The target is a winged helix-turn-helix transcriptional regulator from Chloroflexota, possibly one domain of a larger protein. Its binding site was mostly helical: a long helix offered a strip of nonpolar and aromatic side chains, with charged residues along its edges and on neighboring helices.

Target sequence: MKEREYLLLEAIADDEMATQAGLASNLDIAVGSVNWYIKRLIGRGYLKATRMDRTRLRYNLTAEGMRALTQRATQYMKDSLSVYKQLRQDAVALLKEVEAKGITQVYLRDQDEAMDIMRLSCIESGITIEDKPSQWVIKHNGLSYRLSEHSPVKEKA

The starting design was a 64-residue minibinder with two helices: SLEDPARTGIRLFDALVRQIRRIAREAEEDDDDDEDDRREIEEMIETGEEYRAPLLAFLAAAAR

Here is the predicted structure of the unmutated complex.
Amino acid sequence: MKEREYLLLEAIADDEMATQAGLASNLDIAVGSVNWYIKRLIGRGYLKATRMDRTRLRYNLTAEGMRALTQRATQYMKDSLSVYKQLRQDAVALLKEVEAKGITQVYLRDQDEAMDIMRLSCIESGITIEDKPSQWVIKHNGLSYRLSEHSPVKEKA
Amino acid sequence: SLEDPARTGIRLFDALVRQIRRIAREAEEDDDDDEDDRREIEEMIETGEEYRAPLLAFLAAAAR
């Protein structure tokens, strides 16, 4: 199922009273495109149409449509959790090196999710997190955590 | 950002759980053909909760 089709199913799940014009506005696409996707999703068994009156249809997710959206949401969470678990393992591994060097205080340079995980790991290991750099700095380059020695000489020109 | 996919997954999952449970409450019970599907979807929700809980814990780690 394509990304746009998932977004349409999600929008219908949020509001069963949504019109095709409302869906088109919400997704920022042409109404003809919404009509095309709805027909495809009905043909594949993800949606059904119920007549409300002479001029209006209402769309509901089938069990298959709900299954598809649930699976997609779970996959997002599963993939994200896998990344966080890897960061956790990498943080623990770096902190073993930190401890082996006799280091008890570090500065965490960045303010991102990788440093958030390192902060948790430092607290659990009893390593103090400094308010500003003094000797040892940890950063994450998108692949791995790195430990480096801070050089105050460059900052005092 | 690592947080954007995680928050998207959690928001999507929570919205779907609300809609699925609303639909289940509004449907008159005893549609036998739908009961197996309903049960399977509830099991998928339980599986999703197993990922949601530790993911929330990781996201909360940055909260002070």
């Amino acid at each position: 199922m394509k990304e746009r089709e998932y977004l349409l199913l999600e929008a219908i799940a949020d509001d069963e009273m949504a019109t095709q014009a409302g869906l088109a506005s919400n997704l920022d696409i042409a109404v003809g495109s919404v009509n095309w996707y709805i027909k495809r999703l009905i043909g594949r068994g993800y949606l059904k149409a119920t007549r409300m009156d002479r001029t209006r249809l209402r769309y509901n997710l089938t069990a298959e449509g709900m299954r598809a959206l649930t699976q997609r949401a779970t996959q997002y969470m599963k993939d994200s959790l896998s990344v966080y678990k890897q960061l956790r393992q990498d943080a623990v591994a770096l902190l073993k090196e930190v401890e082996a060097k006799g280091i008890t205080q570090v500065y965490l340079r960045d303010q991102d999710e990788a440093m958030d995980i390192m902060r948790l790991s430092c607290i659990e290991s009893g390593i103090t997190i400094e308010d500003k750099p003094s000797q040892w700095v940890i950063k994450h380059n998108g692949l791995s955590y790195r430990l480096s020695e801070h050089s105050p000489v460059k900052e005092k020109a | 950002s690592l947080e954007d996919p995680a928050r998207t997954g959690i928001r999507l999952f929570d919205a779907l759980v609300r809609q699925i449970r609303r639909i289940a409450r509004e449907a008159e019970e005893d549609d036998d053909d739908d009961e197996d599907d309903r049960r399977e979807i509830e099991e998928m929700i339980e599986t999703g909760e197993e990922y949601r809980a530790p993911l929330l814990a990781f996201l909360a780690a940055a909260a002070r």

All structures and effects on binding described here were computed, not measured. Each round changed the current lead, the best design up to that point, and was judged against it.

## Round 1

The first variant carried Gln19Phe/Met44Glu. Binder Gln19 had rested against target Ala13, and binder Met44 against target Arg67, Thr70 and Gln71. Due to these changes, the predicted interaction was severely undermined. The variant could not be placed reliably on the target. Replacing a well-packed methionine with a charge may have been costly, but neither change was tested alone.

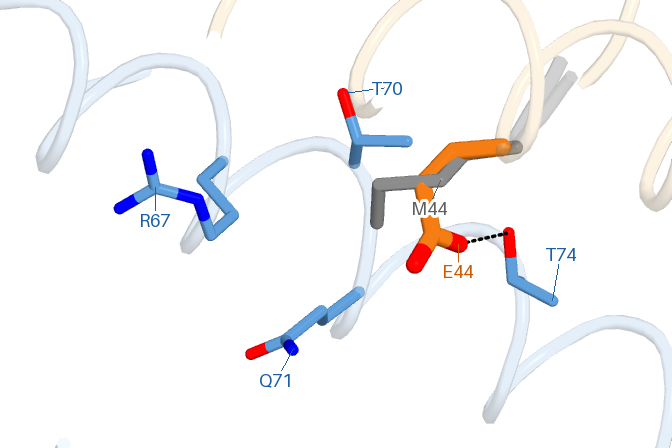
Met44Glu beside target Arg67, Thr70, Gln71 and Thr74, with the old side chain gray, the new one orange and target residues blue. Here and below, any dashes link polar atoms that lie close in one sampled model; the text follows the consensus of the predictions, so the two can differ.

## Round 2

Gln19Lys/Gly48Ser altered the same glutamine and a glycine that grazed target Thr74 and Met77. According to the prediction, this variant bound worse than the current lead. Lys19 formed a salt bridge with target Glu16, and Ser48 a hydrogen bond with target Thr74. Polar groups must shed water to pair up, so these bonds may not have repaid their cost.

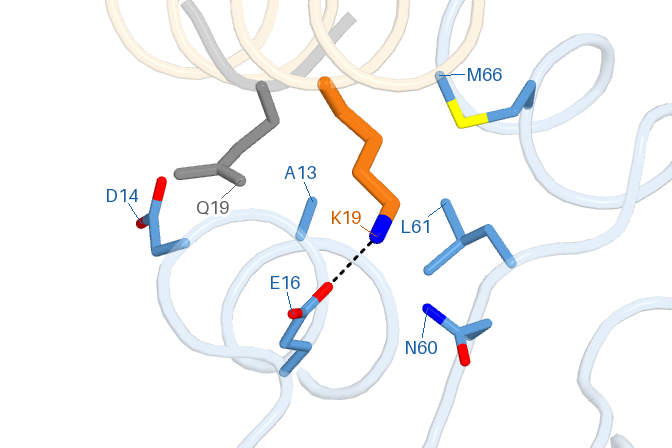
Gln19Lys near target Ala13, Glu16 and Met66.

## Round 3

Tyr51Arg/Leu59Asp changed two residues on the binder's second helix. Tyr51 had lain across target Thr74, Met77, Lys78 and Leu81, and Leu59 against target Tyr84. The variant lost much of its predicted affinity, and no trustworthy binding arrangement emerged. Two new charges probably suited this largely nonpolar surface poorly.

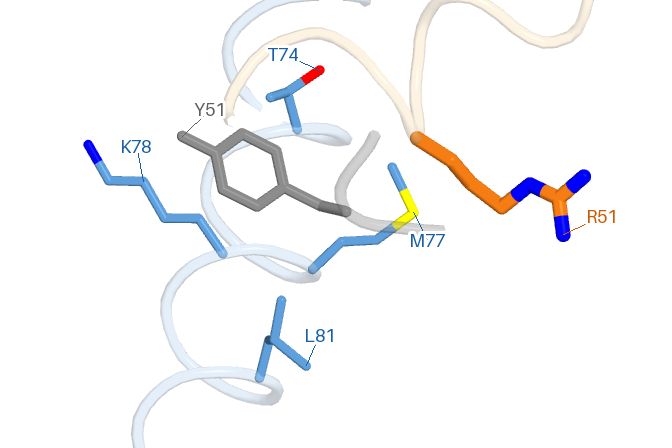
Tyr51Arg, laid onto the earlier design's pose, with target Thr74, Met77, Lys78 and Leu81.

## Round 4

Next came Leu2Ala/Thr8Arg. Leu2 had touched target Val83 and Glu113, while Thr8 had no lasting contact. Computationally, this binder compared favorably with the current lead and replaced it. Ala2 gave up the leucine's contacts, but Arg8 paired with target Glu10 and lay against target Tyr76, despite the like charge of target Arg72 nearby. The arginine's reach is a plausible explanation, though its contribution was not isolated.

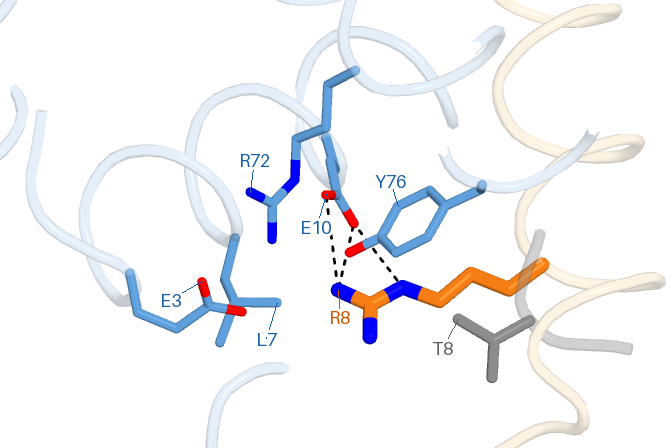
Thr8Arg among target Glu3, Leu7, Glu10, Arg72 and Tyr76.

## Round 5

The binder was changed by Arg11Lys, at a residue that formed a salt bridge with target Asp14. No net effect on binding was predicted, and Arg11 stayed. The shorter lysine only brushed the aspartate, suggesting that this bridge contributed little.

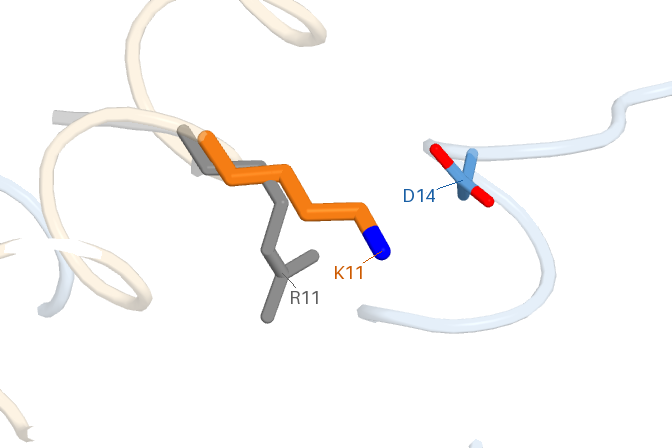
Arg11Lys beside target Asp14.

## Round 6

Ile23Met replaced a branched side chain that sat against target Met66. According to the structural model, it increased binding, and the variant became the current lead. Met23 kept the same partner, while binder Arg18 gained a salt bridge to target Asp14 and binder Gln19 settled against target Ala13. The flexible methionine may have let the first helix seat better.

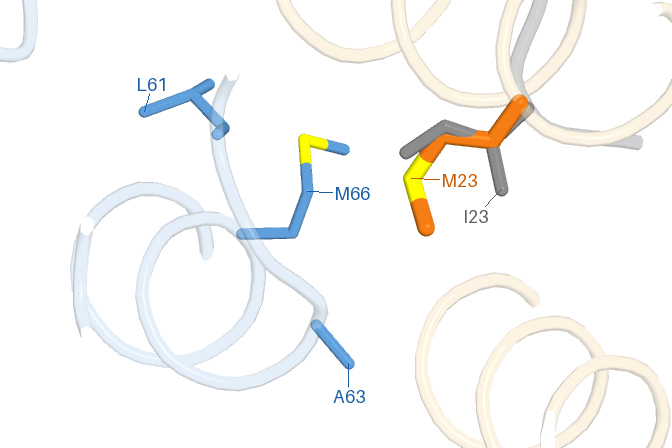
Ile23Met near target Leu61, Ala63 and Met66.

## Round 7

Arg22Trp/Glu40Trp changed two charged residues, which had formed salt bridges with target Glu16 and Arg67, respectively. Due to the pair, the modelled interaction was weakened. Trp22 found no steady partner, and Trp40 merely leaned on target Arg67. Aromatic bulk apparently could not substitute for complementary charge at this edge.

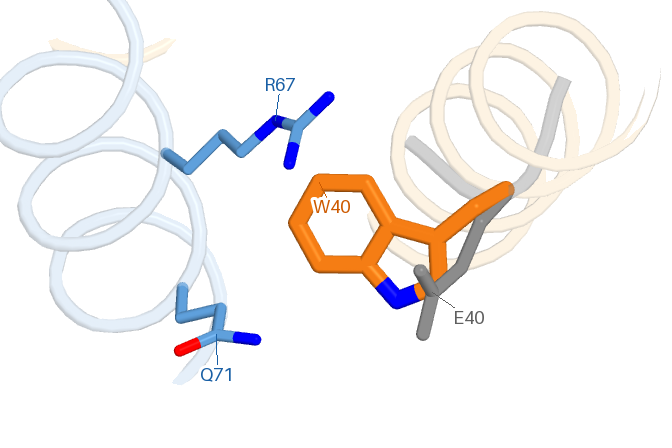
Glu40Trp with target Arg67 and Gln71, the old binder laid onto the new pose.

## Round 8

Leu16Phe enlarged a residue nestled among target Met66, Leu69 and Thr70. The prediction had this variant binding far worse than the current lead. Phe16 lost touch with target Leu69, and binder Arg8, Arg18 and Gln19 each lost a polar contact. The rigid ring was probably too large, disturbing the fit along the helix.

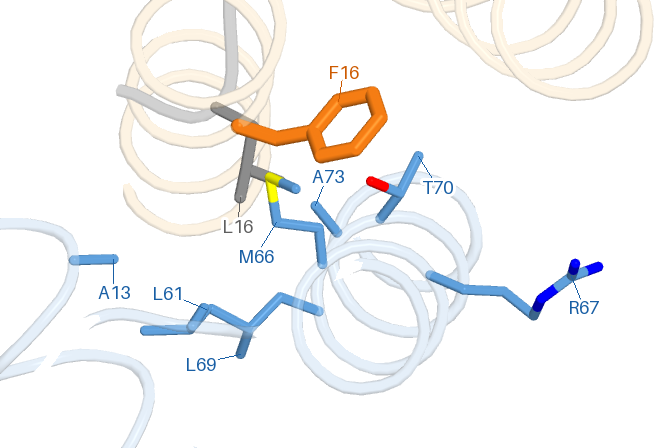
Leu16Phe surrounded by target Ala13, Met66, Leu69, Thr70 and Ala73.

## Round 9

Asp37Phe replaced an aspartate that touched target Ala63 and paired with target Arg67. The variant lost predicted affinity. Phe37 still reached the alanine but could form no salt bridge, suggesting that an acid beside target Arg67 was worth more than extra nonpolar surface.

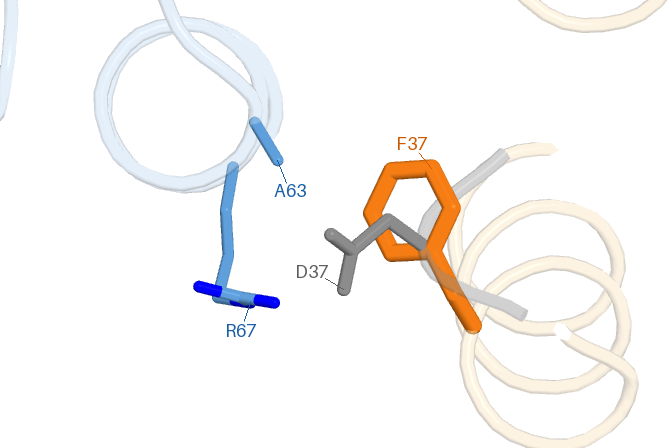
Asp37Phe beside target Ala63 and Arg67.

## Round 10

Phe13Trp/Asp37Gly changed that aspartate again, along with a phenylalanine seated on target Ala73 and Met77. Computationally, this binder compared very unfavorably with the current lead. Trp13 exchanged target Ala73 for Thr70, and Gly37 made no lasting contact. Crowding by the larger ring, the missing salt bridge and glycine's weak helix preference could all have contributed.

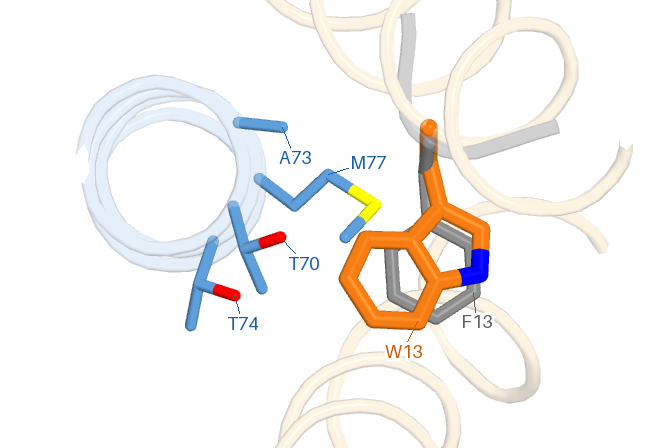
Phe13Trp near target Thr70, Ala73, Thr74 and Met77.

## Round 11

The binder was changed by Gln19Lys/Arg52Lys. Gln19 now hydrogen-bonded to the backbone of target Ala13 and touched target Met66, while Arg52 lay on target Met77. The predicted result was impaired binding. Both lysines preserved those contacts, and Lys19 added a salt bridge to target Glu16, although binder Phe13 left target Ala73. The local contacts did not explain the decline, and Gln19Lys, as in round 2, was not tested alone.

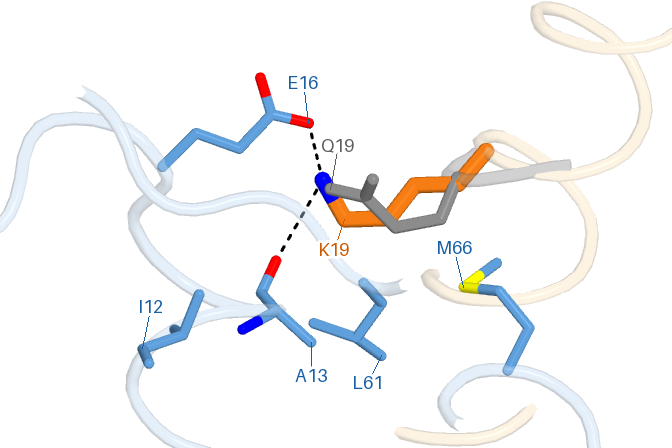
Gln19Lys with target Ile12, Ala13, Glu16, Leu61 and Met66.

## Round 12

In Leu12Trp/Arg64Asp, the original leucine had touched target Glu10 and Ala73, and the terminal arginine had only skimmed target Arg119. According to the structural model, the pair decreased binding. Asp64 had no steady partner. Trp12 spread across target Tyr6, Leu7, Glu10, Leu69, Arg72 and Tyr76, but binder Gln19 lost its hydrogen bond, hinting that the ring displaced the helix.

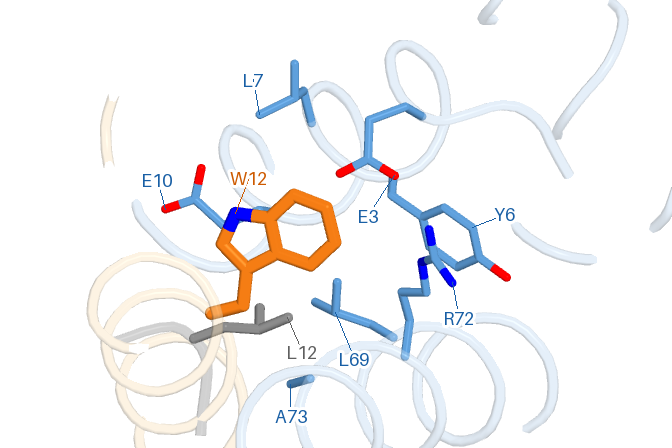
Leu12Trp among target Tyr6, Leu7, Glu10, Leu69 and Arg72.

## Round 13

Ala6Leu/Phe58Ile followed. Ala6 had touched target Tyr84 and made a backbone hydrogen bond to target Ser80, while Phe58 covered target Leu81, Tyr84 and Lys85. Due to these changes, the computed interaction was sharply undermined. Leu6 pressed against target Ser80 and Tyr84, and Ile58 retained only the tyrosine. Either crowding at position 6 or lost coverage at 58 might have been responsible.

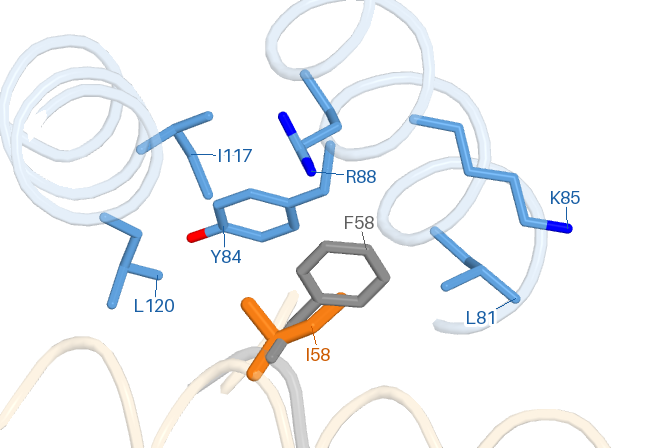
Phe58Ile near target Leu81, Tyr84, Lys85 and Arg88.

## Round 14

Leu12Phe, made alone, revisited the leucine beside target Glu10 and Ala73. The variant was predicted to bind worse than the current lead. Like tryptophan, Phe12 reached many more target residues, and again binder Gln19 lost its hydrogen bond. Binder Phe13 also left target Ala73. An aromatic ring here seemed to gain contacts at its neighbors' expense.

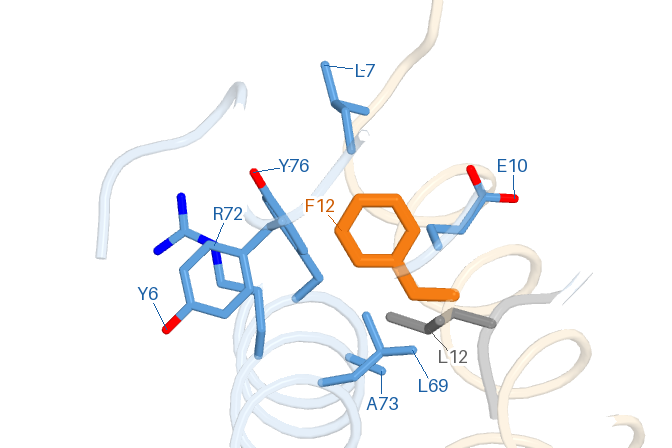
Leu12Phe among target Tyr6, Leu7, Glu10, Leu69, Ala73 and Tyr76.

## Round 15

Ala6Leu was then tried by itself, at the alanine facing target Ser80 and Tyr84. The variant suffered a large loss of predicted affinity. Leu6 touched both residues but lacked the backbone hydrogen bond, and binder Ile10, Phe58 and Leu59 each lost a contact. Leucine probably acted as a wedge. This change could have accounted for round 13, leaving the effect of Phe58Ile unknown.

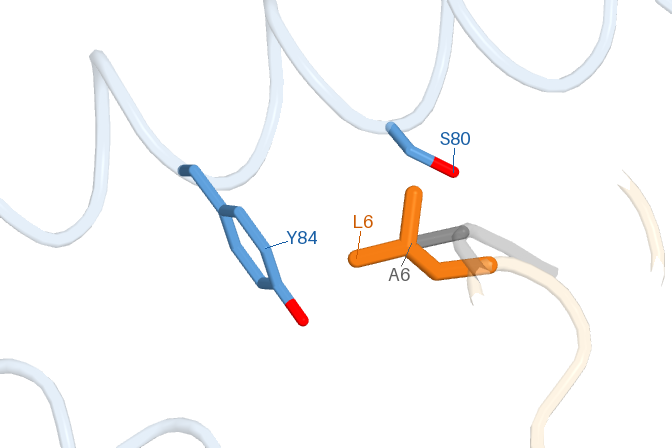
Ala6Leu beside target Ser80 and Tyr84.

## Round 16

Gly9Phe/Pro54Met changed a glycine lying just off target Ala73, Tyr76 and Met77, and a proline resting on target Leu81. Computationally, this binder bound much less favorably than the current lead. Phe9 contacted all three of the glycine's neighbors, but binder Ile10 and Phe13 lost packing, and Met54 only brushed the target. The glycine may have allowed close approach of the helices, though the two changes were not separated.

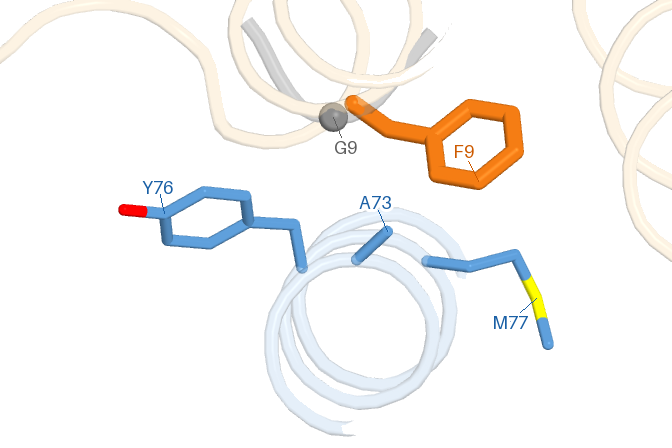
Gly9Phe against target Ala73, Tyr76 and Met77.

## Round 17

The binder was changed by Leu16Val, shrinking the residue among target Met66, Leu69 and Thr70. Predicted binding was essentially unchanged, and Leu16 was retained. Val16 lost the methionine contact but kept the other two. Taken with round 8, this suggested that the position tolerated a smaller aliphatic side chain far better than a ring.

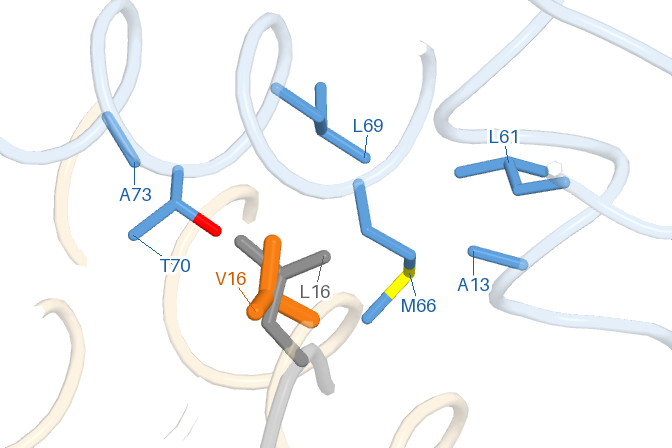
Leu16Val near target Met66, Leu69, Thr70 and Ala73.

## Round 18

Met44Ile/Arg64Phe altered the methionine on target Arg67, Thr70 and Gln71, and the arginine near target Arg119. In the structural model, the pair reduced binding. Ile44 kept the same partners and Phe64 reached target Ile123, but binder Arg18 and Glu26 lost salt bridges to target Asp14 and Arg58. A branched residue at 44 may have shifted the fit, though the cause remained unclear.

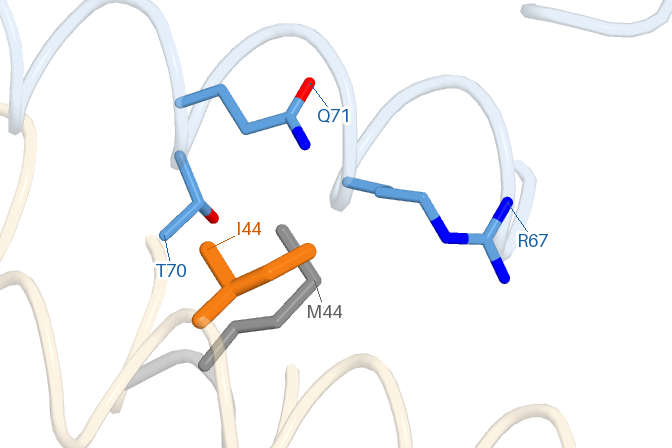
Met44Ile beside target Arg67, Thr70 and Gln71.

## Round 19

Pro5Ile/Arg64Gln replaced a proline that grazed target Tyr76 and Ser80, together with the terminal arginine near target Arg119. Due to these changes, the predicted interaction was reinforced, and the variant became the current lead. Ile5 packed against both of the proline's neighbors, and binder Ala2 and Glu3 gained backbone hydrogen bonds to target Glu113, although binder Ala6 lost its contacts. Gln64 remained marginal, making isoleucine the likelier contributor, but neither change was isolated.

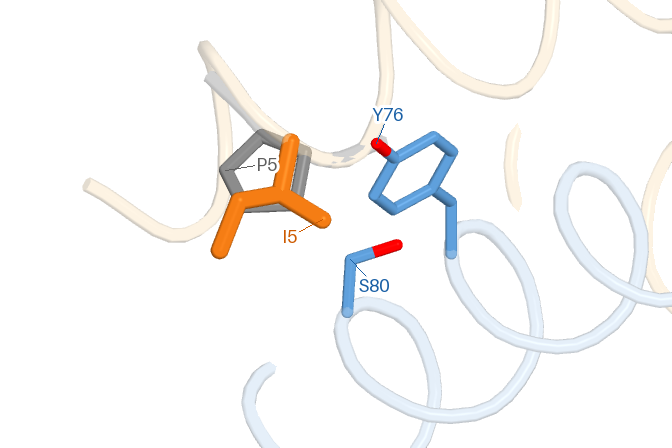
Pro5Ile beside target Tyr76 and Ser80.

## The resulting design

The best design overall carried Leu2Ala/Pro5Ile/Thr8Arg/Ile23Met/Arg64Gln. It had a confidently modelled interface and was predicted to bind far better than the starting design.

Final sequence: SAEDIARRGIRLFDALVRQIRRMAREAEEDDDDDEDDRREIEEMIETGEEYRAPLLAFLAAAAQ

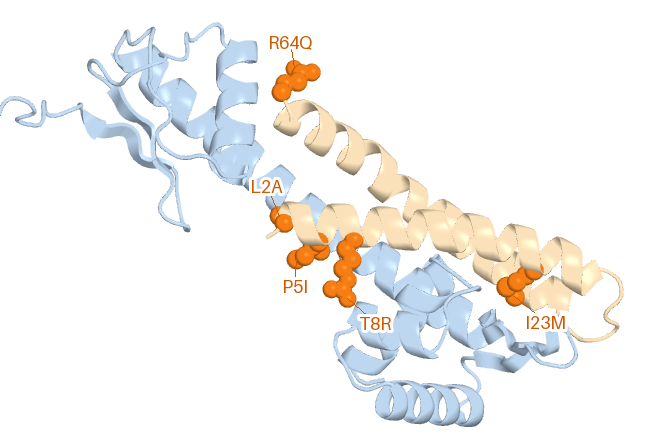
The whole final complex, with the target pale blue, the binder pale orange and side chains that differ from the start shown as orange spheres.

## What the target wants

The predictions favored a close nonpolar fit along the target's long helix. Binder Leu16, Ile20 and Met23 gathered around target Met66, and binder Met44 lay across target Arg67, Thr70 and Gln71. Binder Ile10, Phe13, Tyr51, Leu55, Phe58 and Leu59 covered the stretch from target Ala73 to Tyr84, though their individual contributions were not established. Methionine was preferred to isoleucine at binder position 23, and leucine or valine suited 16. Isoleucine at 5 and arginine at 8, both against target Tyr76, arrived in favored pairs.

At the edges, the predictions favored keeping complementary charges: acids at binder positions 37 and 40 for target Arg67, and arginines at 8 and 22 for target Glu10 and Glu16. Position 11 accepted either arginine or lysine.

They argued most clearly against leucine at binder position 6 and aromatic rings at 12, 16 and 37. Paired changes also cautioned against bulk at 9 and 13, lysine at 19, and charges at 44, 51 and 59. An added contact was a poor guide by itself, since larger side chains often touched more of the target while their neighbors lost their hold.